The target is a YbjN domain-containing protein from Thermaceae.

Target sequence: MVWQEQSLTPKQRLVYDLLRHVPGFRPFLDPEGNTVLLFKESGGEALALVGVGWQSEEAILVLQARVEGLGEFSPSLANAWNAAKRWPRAWVREGGVVLDFQVFLPGEVDVELLGSLLLPVLAGVGEFLSWAVERTREMPPVA

Starting minibinder: MVKLLVFPIFDDKEEAEKRIEELREVVKDYDYYLNLHEDVDSDGNPYFVARANVLSEDPIDEILREQGALVYPDINEN

The predicted pose of the binder on its target:
Amino acid sequence: MVWQEQSLTPKQRLVYDLLRHVPGFRPFLDPEGNTVLLFKESGGEALALVGVGWQSEEAILVLQARVEGLGEFSPSLANAWNAAKRWPRAWVREGGVVLDFQVFLPGEVDVELLGSLLLPVLAGVGEFLSWAVERTREMPPVA
Amino acid sequence: MVKLLVFPIFDDKEEAEKRIEELREVVKDYDYYLNLHEDVDSDGNPYFVARANVLSEDPIDEILREQGALVYPDINEN
């Protein structure tokens, strides 16, 4: 499939416009109209490429991030994060650490509600990066 | 399969366009599309994002990552 510039749906537009007006954010789009943000950890060691979009005929708001630049990250560290934080959820798969958040939002969506849901979760992504870098730096050195 | 990629955000359009031309040489033998996302941030400053998709059966991910490419999150996976 070749990249195509598509018209955004009202819900996709709502996410993009909301995030474009957040200080420090510079969102862009993927080919399917999902909004994408790049987060960098302050020390420059880790980053997250965060996608925000809709699934199930736009009834489910989905946020997913792929984290890069971490040292070895165990499922036990993911469990520790999940036990301590409400969002986003962290898990480990082949290829590294994934963060996600999903919520059921069928029908029309109020931009104020959307911001109240998304912004804390996105702040959580930033928190995760710092948290994870600190804990992977503390792991035993390579033998 | 289609590789969905993004490169560093630029403050200057000419730099972003130059980066796209450099990437074109890297991917020229594949079925590909390269473009710029262009917008204005909350402070009114323009920014530019070089984006790519590349259809490839070859494992070219490392070559693209050497060029600074990042892999898009898979929002549509389940």

Every structure and binding outcome here is a computed prediction, and none should be taken as an experimental measurement.

The first trial is H37→M, on the binder's second strand. H37 lies against the target's Y16, F28 and L29 and hydrogen-bonds to Y16 and the P27 backbone. Modelled in complex with the target, the variant seems no different as a binder, so the starting design remains the parent, the one to beat. Methionine gives up both hydrogen bonds but still touches Y16 and F28, which suggests that filling the space does much of the job.

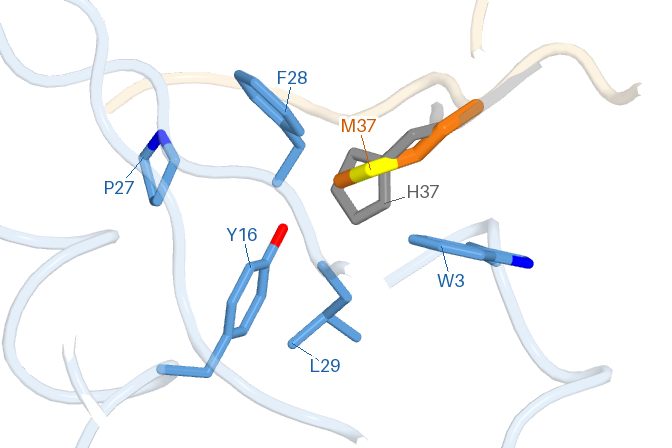
H37→M beside target Y16, P27, F28 and L29, with the old side chain gray, the new one orange and target residues blue. In every panel, a dashed line is a polar contact in that particular model; only those that persist from model to model count as bonds in the text.

Next is Y47→R, on the third strand. The tyrosine rests on target R26 and P27 and hydrogen-bonds to Y16 and the P27 backbone. With this swap included, the binder is predicted to fall far short of the parent. No reliable bound arrangement emerges. Arginine probably cannot replace the flat ring and its precisely placed hydroxyl, and it brings positive charge toward R26.

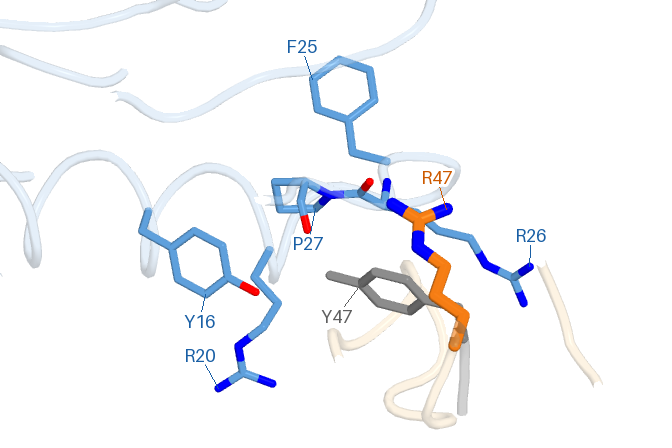
Y47→R, overlaid on the parent's pose, with target Y16, R20, R26 and P27.

Farther along that strand, N53→V replaces an asparagine that touches target W3. The swap yields a binder predicted to grip more firmly, and it becomes the parent. Valine now sits against target P31. A branched, nonpolar side chain suits both a strand and a proline neighbor, and either could account for the gain.

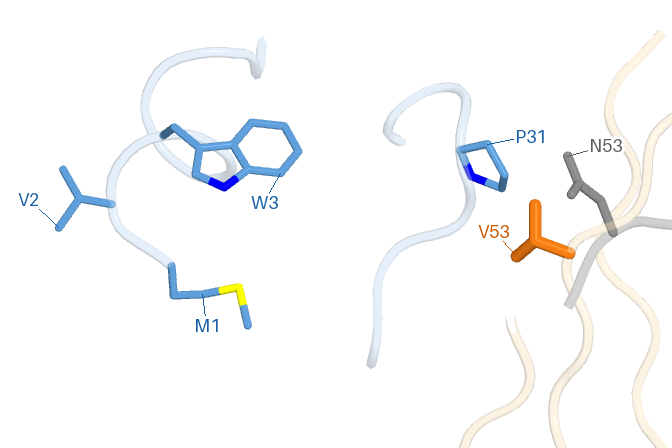
N53→V with target M1, V2, W3 and P31.

R51→Y changes a third-strand arginine that, in this parent, leans on target F28. Honestly, the mutant looks like a step backward in predicted binding. Tyrosine still touches F28, while binder L70 loses target L47 and new contacts appear elsewhere. These changes offer no clear explanation.

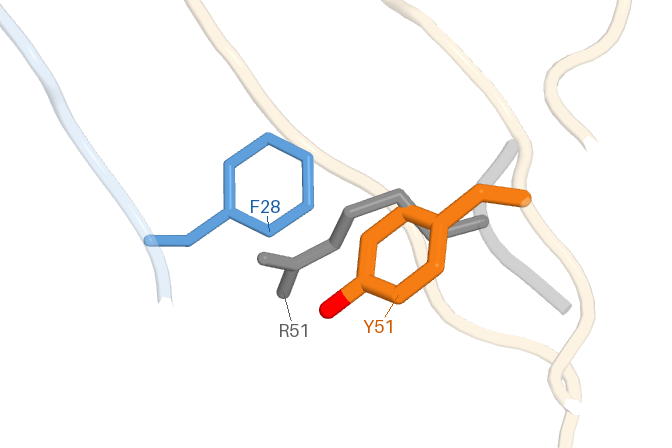
R51→Y beside target F28.

N76→F is in the binder's C-terminal loop, where the asparagine touches target E32 and hydrogen-bonds to N34. In the model, the swap seems unfavorable to binding. Phenylalanine spreads over target N34, G51, V52, G53, V62 and Q64, but the pose shifts. The loop makes new backbone bonds to target Q64 and R66 and loses the one from I75 to target Q55. Accommodating the ring apparently costs more than it returns.

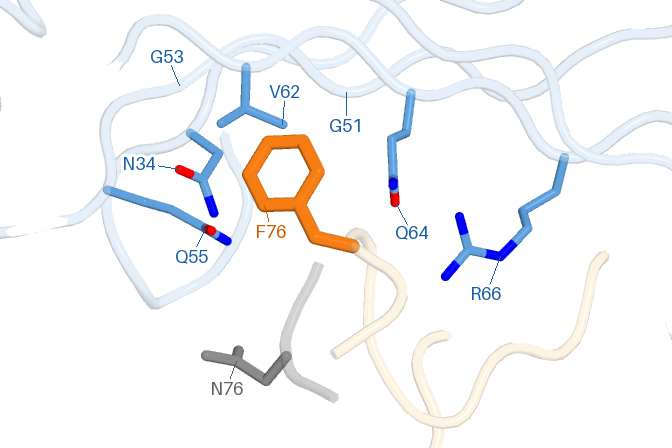
N76→F, with the old binder overlaid on the new pose, among target N34, G51, G53, V62, Q64 and R66.

I63→K lies on the second helix, where the isoleucine makes no lasting contact with the target. The modelled variant is seemingly a stronger binder and becomes the parent, carrying V53 with it. Lysine makes no lasting contact either, but the binder's first strand gains some: K3 meets target W3 and forms a salt bridge with E32, and L5 meets target F28. The effect is presumably indirect, perhaps through how the binder's own fold settles.

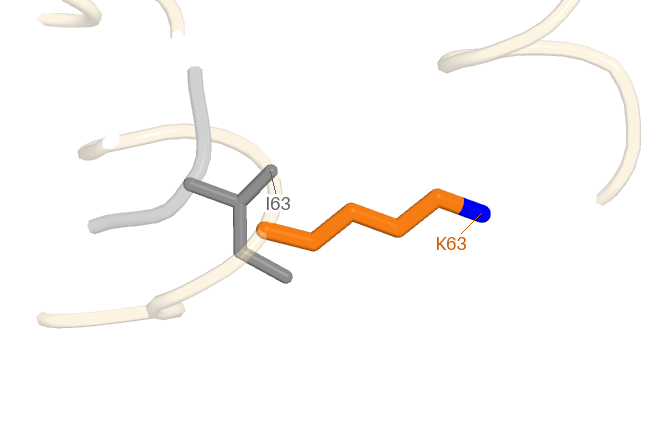
I63→K, with the old binder overlaid on the new pose and no target residue near enough to show.

R51→Y is now tried in this parent, where the arginine forms a salt bridge with target E5 and hydrogen-bonds to the L29 backbone as well as touching F28. With tyrosine in place, the binder is expected to underperform badly. Only the F28 contact survives, the pose moves, and binder K3 and L5 lose their recent gains. The larger penalty may reflect the extra work arginine does in this parent.

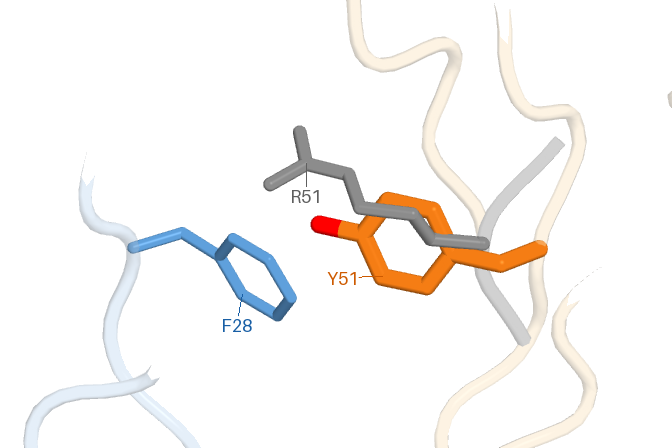
R51→Y beside target F28, with the old binder overlaid on the new pose.

I9→H alters a loop residue that lies against target R26. It yields a binder with a far weaker predicted grip. Histidine keeps that contact and even adds a hydrogen bond to the R26 backbone, yet binder K3 and L5 lose their hold on target W3, E32 and F28. The local contacts don't explain this, though a polar ring here may unsettle the preceding strand.

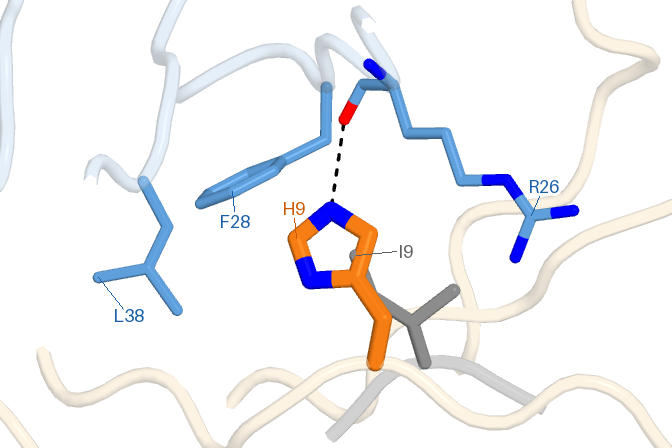
I9→H with target R26, F28 and L38.

Y32→K is on the second strand, where Y32 pairs backbone to backbone with target M1 and W3 and touches V2. The mutant looks like a big step backward in the prediction. Lysine only grazes M1 and V2, and the same K3 and L5 contacts go. Although the lost hydrogen bonds belong to the backbone, the aromatic side chain probably helps hold it in position.

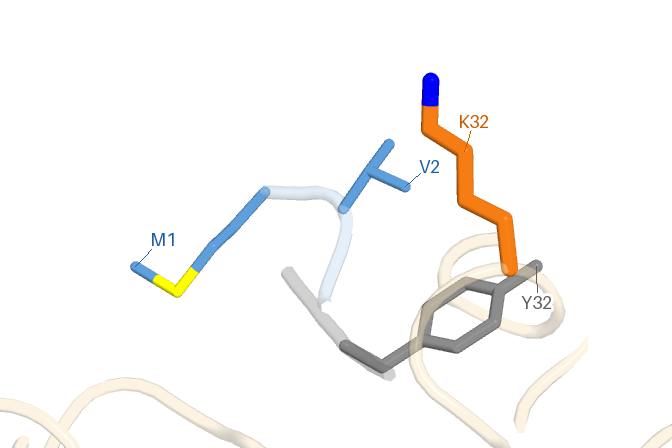
Y32→K with target M1 and V2, the old binder overlaid on the new pose.

R51→A cuts back the arginine that reaches target E5, F28 and L29. This appears strongly unfavorable to predicted binding. Alanine still touches F28 but can make neither polar bond. The pose shifts, and binder L5 and F7 come off F28. Since a small side chain also fares poorly, tyrosine's bulk is unlikely to have been the whole problem.

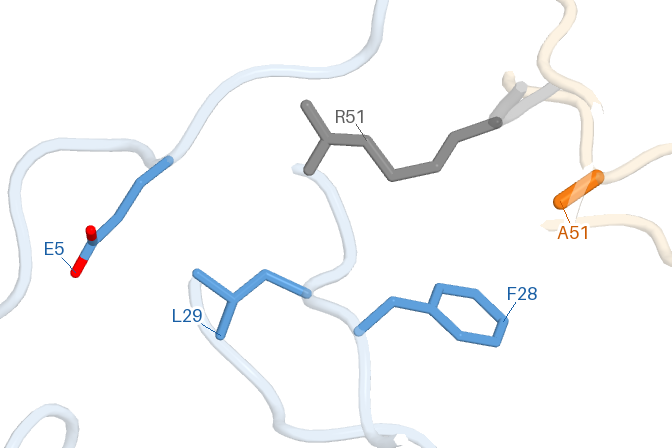
R51→A with target E5, F28 and L29, the old binder overlaid on the new pose.

D39→Y replaces a second-strand aspartate that sits against two residues of a target helix, hydrogen-bonding to Y16 and forming a salt bridge with R20. The modelled variant is seemingly a far weaker binder, with no dependable docking. The swap removes the charge that complements R20 and probably crowds the site too.

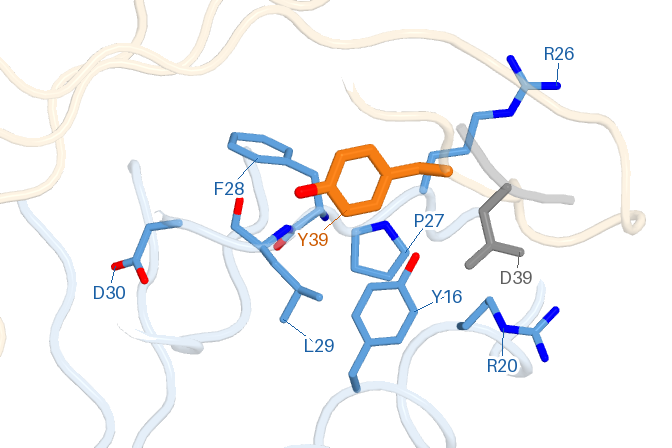
D39→Y, overlaid on the parent's pose, with target Y16, R20, R26 and P27.

Y47→E returns to the tyrosine that contacts target Y16, R26 and P27. As long as glutamate is there, the binder is predicted to trail the parent by a wide margin. Again the model finds no convincing complex. Glutamate might have paired with R26, so poor results with both charges point to a need for tyrosine's shape and hydrogen bonding.

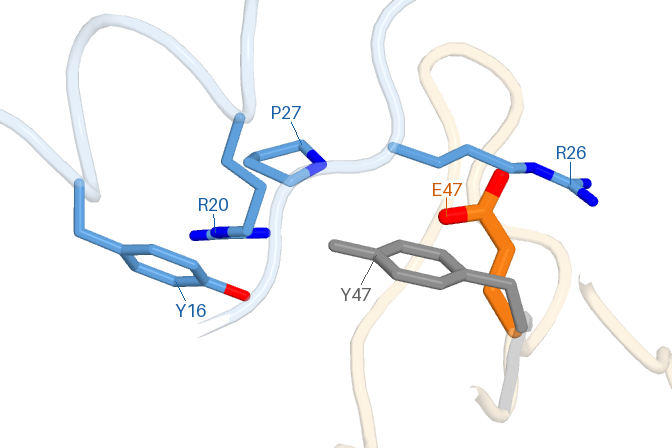
Y47→E, overlaid on the parent's pose, with target Y16, R20, R26 and P27.

L70→Q is in the C-terminal loop, where the leucine nestles against L47, L49 and E68 on the target's strands. The resulting binder is predicted to grip far less firmly, and it cannot be placed on the target with confidence. Glutamine is similar in size, so the likely trouble is a polar amide pressed against two leucines.

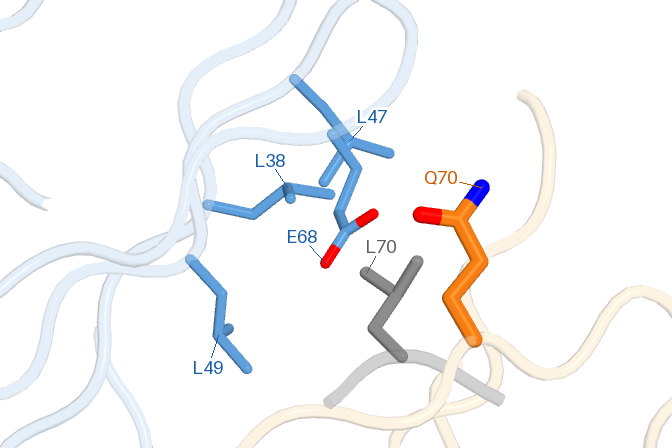
L70→Q with target L38, L47, L49 and E68.

Near the binder's C-terminus, E77→M replaces a glutamate that touches target Q55 and hydrogen-bonds to both the side chain and backbone of S56. Honestly, the prediction looks like a wash, and the parent stays. Methionine moves over to target Q102, while binder I75 picks up target V62 and N76 bonds to target Q55. The tail seems able to trade one set of contacts for another.

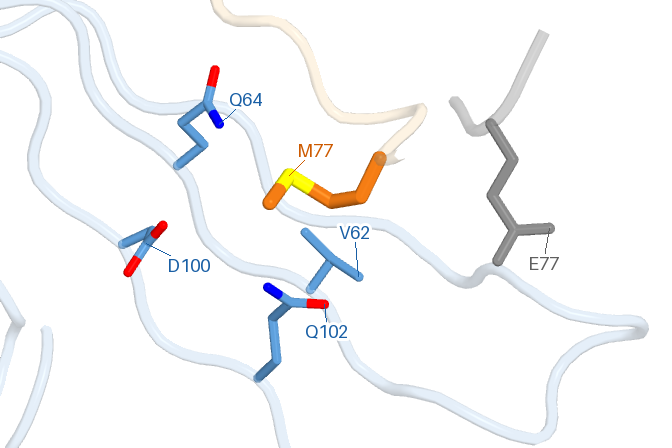
E77→M with target V62, Q64, D100 and Q102, the old binder overlaid on the new pose.

D39→T puts a small, neutral residue in place of the aspartate that bonds to target Y16 and R20. In the model, this seems very unfavorable to binding. Threonine keeps no consistent contact, and binder K3, D31 and Y32 lose contacts with the target's N-terminus. Crowding is hard to blame here, so the missing carboxylate is the likeliest cause shared with D39→Y.

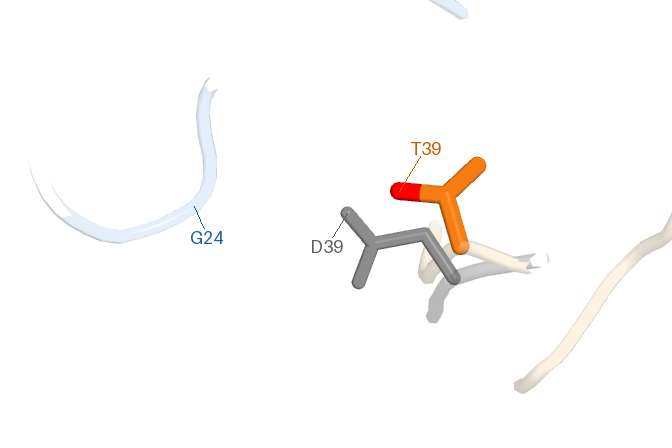
D39→T near target G24, with the old binder overlaid on the new pose.

R51→I offers a branched hydrocarbon in place of the arginine contacting target E5, F28 and L29. The variant, modelled with the target, seems a much weaker binder. Isoleucine touches F28, but the pose changes and binder K3 and L5 again lose contacts. Tyrosine, alanine and isoleucine all keep F28, so what they lack is probably arginine's long reach and charged, hydrogen-bonding tip.

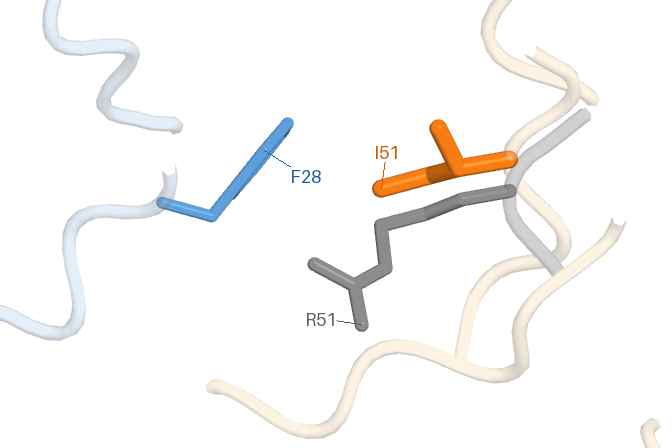
R51→I beside target F28, with the old binder overlaid on the new pose.

L5→E changes a first-strand leucine that rests on target F28 and L49. With it included, the binder is expected to underperform the parent. Glutamate merely brushes target F28 and D30, and binder K3 leaves target W3. A carboxylate is presumably a poor match for a greasy patch with an aspartate at its edge.

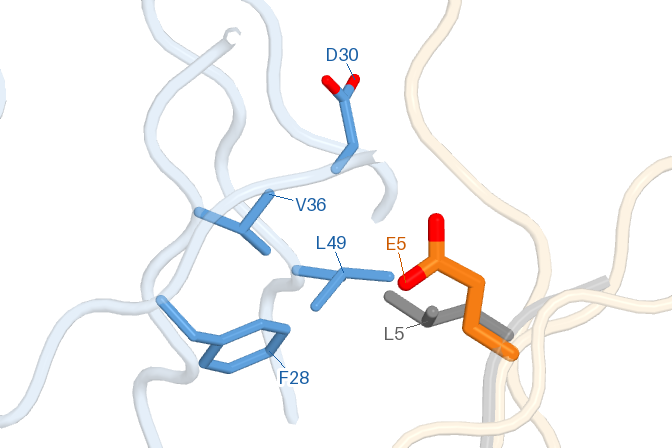
L5→E with target F28, D30, V36 and L49.

The best design overall carries N53→V and I63→K. It is predicted to bind far better than the starting design, and its interface is modelled with confidence.

Final sequence: MVKLLVFPIFDDKEEAEKRIEELREVVKDYDYYLNLHEDVDSDGNPYFVARAVVLSEDPIDEKLREQGALVYPDINEN

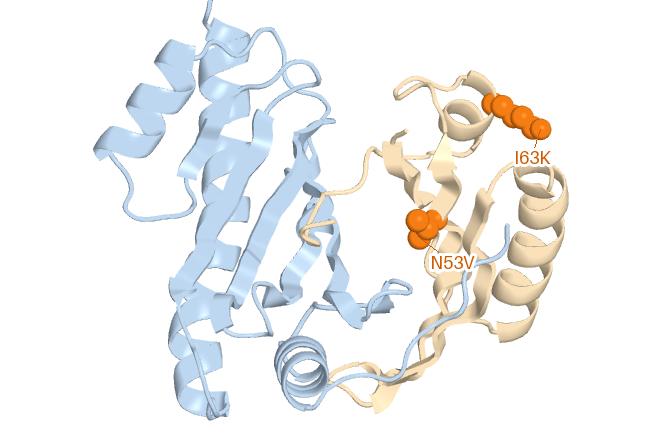
The final complex, with the target pale blue, the binder pale orange and the side chains changed by N53→V and I63→K as orange spheres.

For this target, the predictions favor a few specific polar anchors alongside nonpolar packing. The binder does best with aspartate at 39 for target Y16 and R20, tyrosine at 47 for target Y16, R26 and P27, and arginine at 51 for target E5 and the L29 backbone. Tyrosine at 32 appears to support backbone pairing with the target's N-terminus. Leucines at 5 and 70 cover the target's hydrophobic F28, L47 and L49, isoleucine at 9 lies along target R26, and valine at 53 fits against target W3 and P31. Away from the interface, lysine is preferred to isoleucine at 63, while positions 37 and 77 each accept methionine with no clear gain.

The predictions argue against removing the charges at binder positions 39 and 51, replacing the tyrosines at 32 and 47 with charged residues, putting polar side chains at 5, 9 or 70, and forcing a bulky ring into 76. As the swaps at 9 and 76 suggest, a new local contact is worth little if the rest of the interface is disturbed.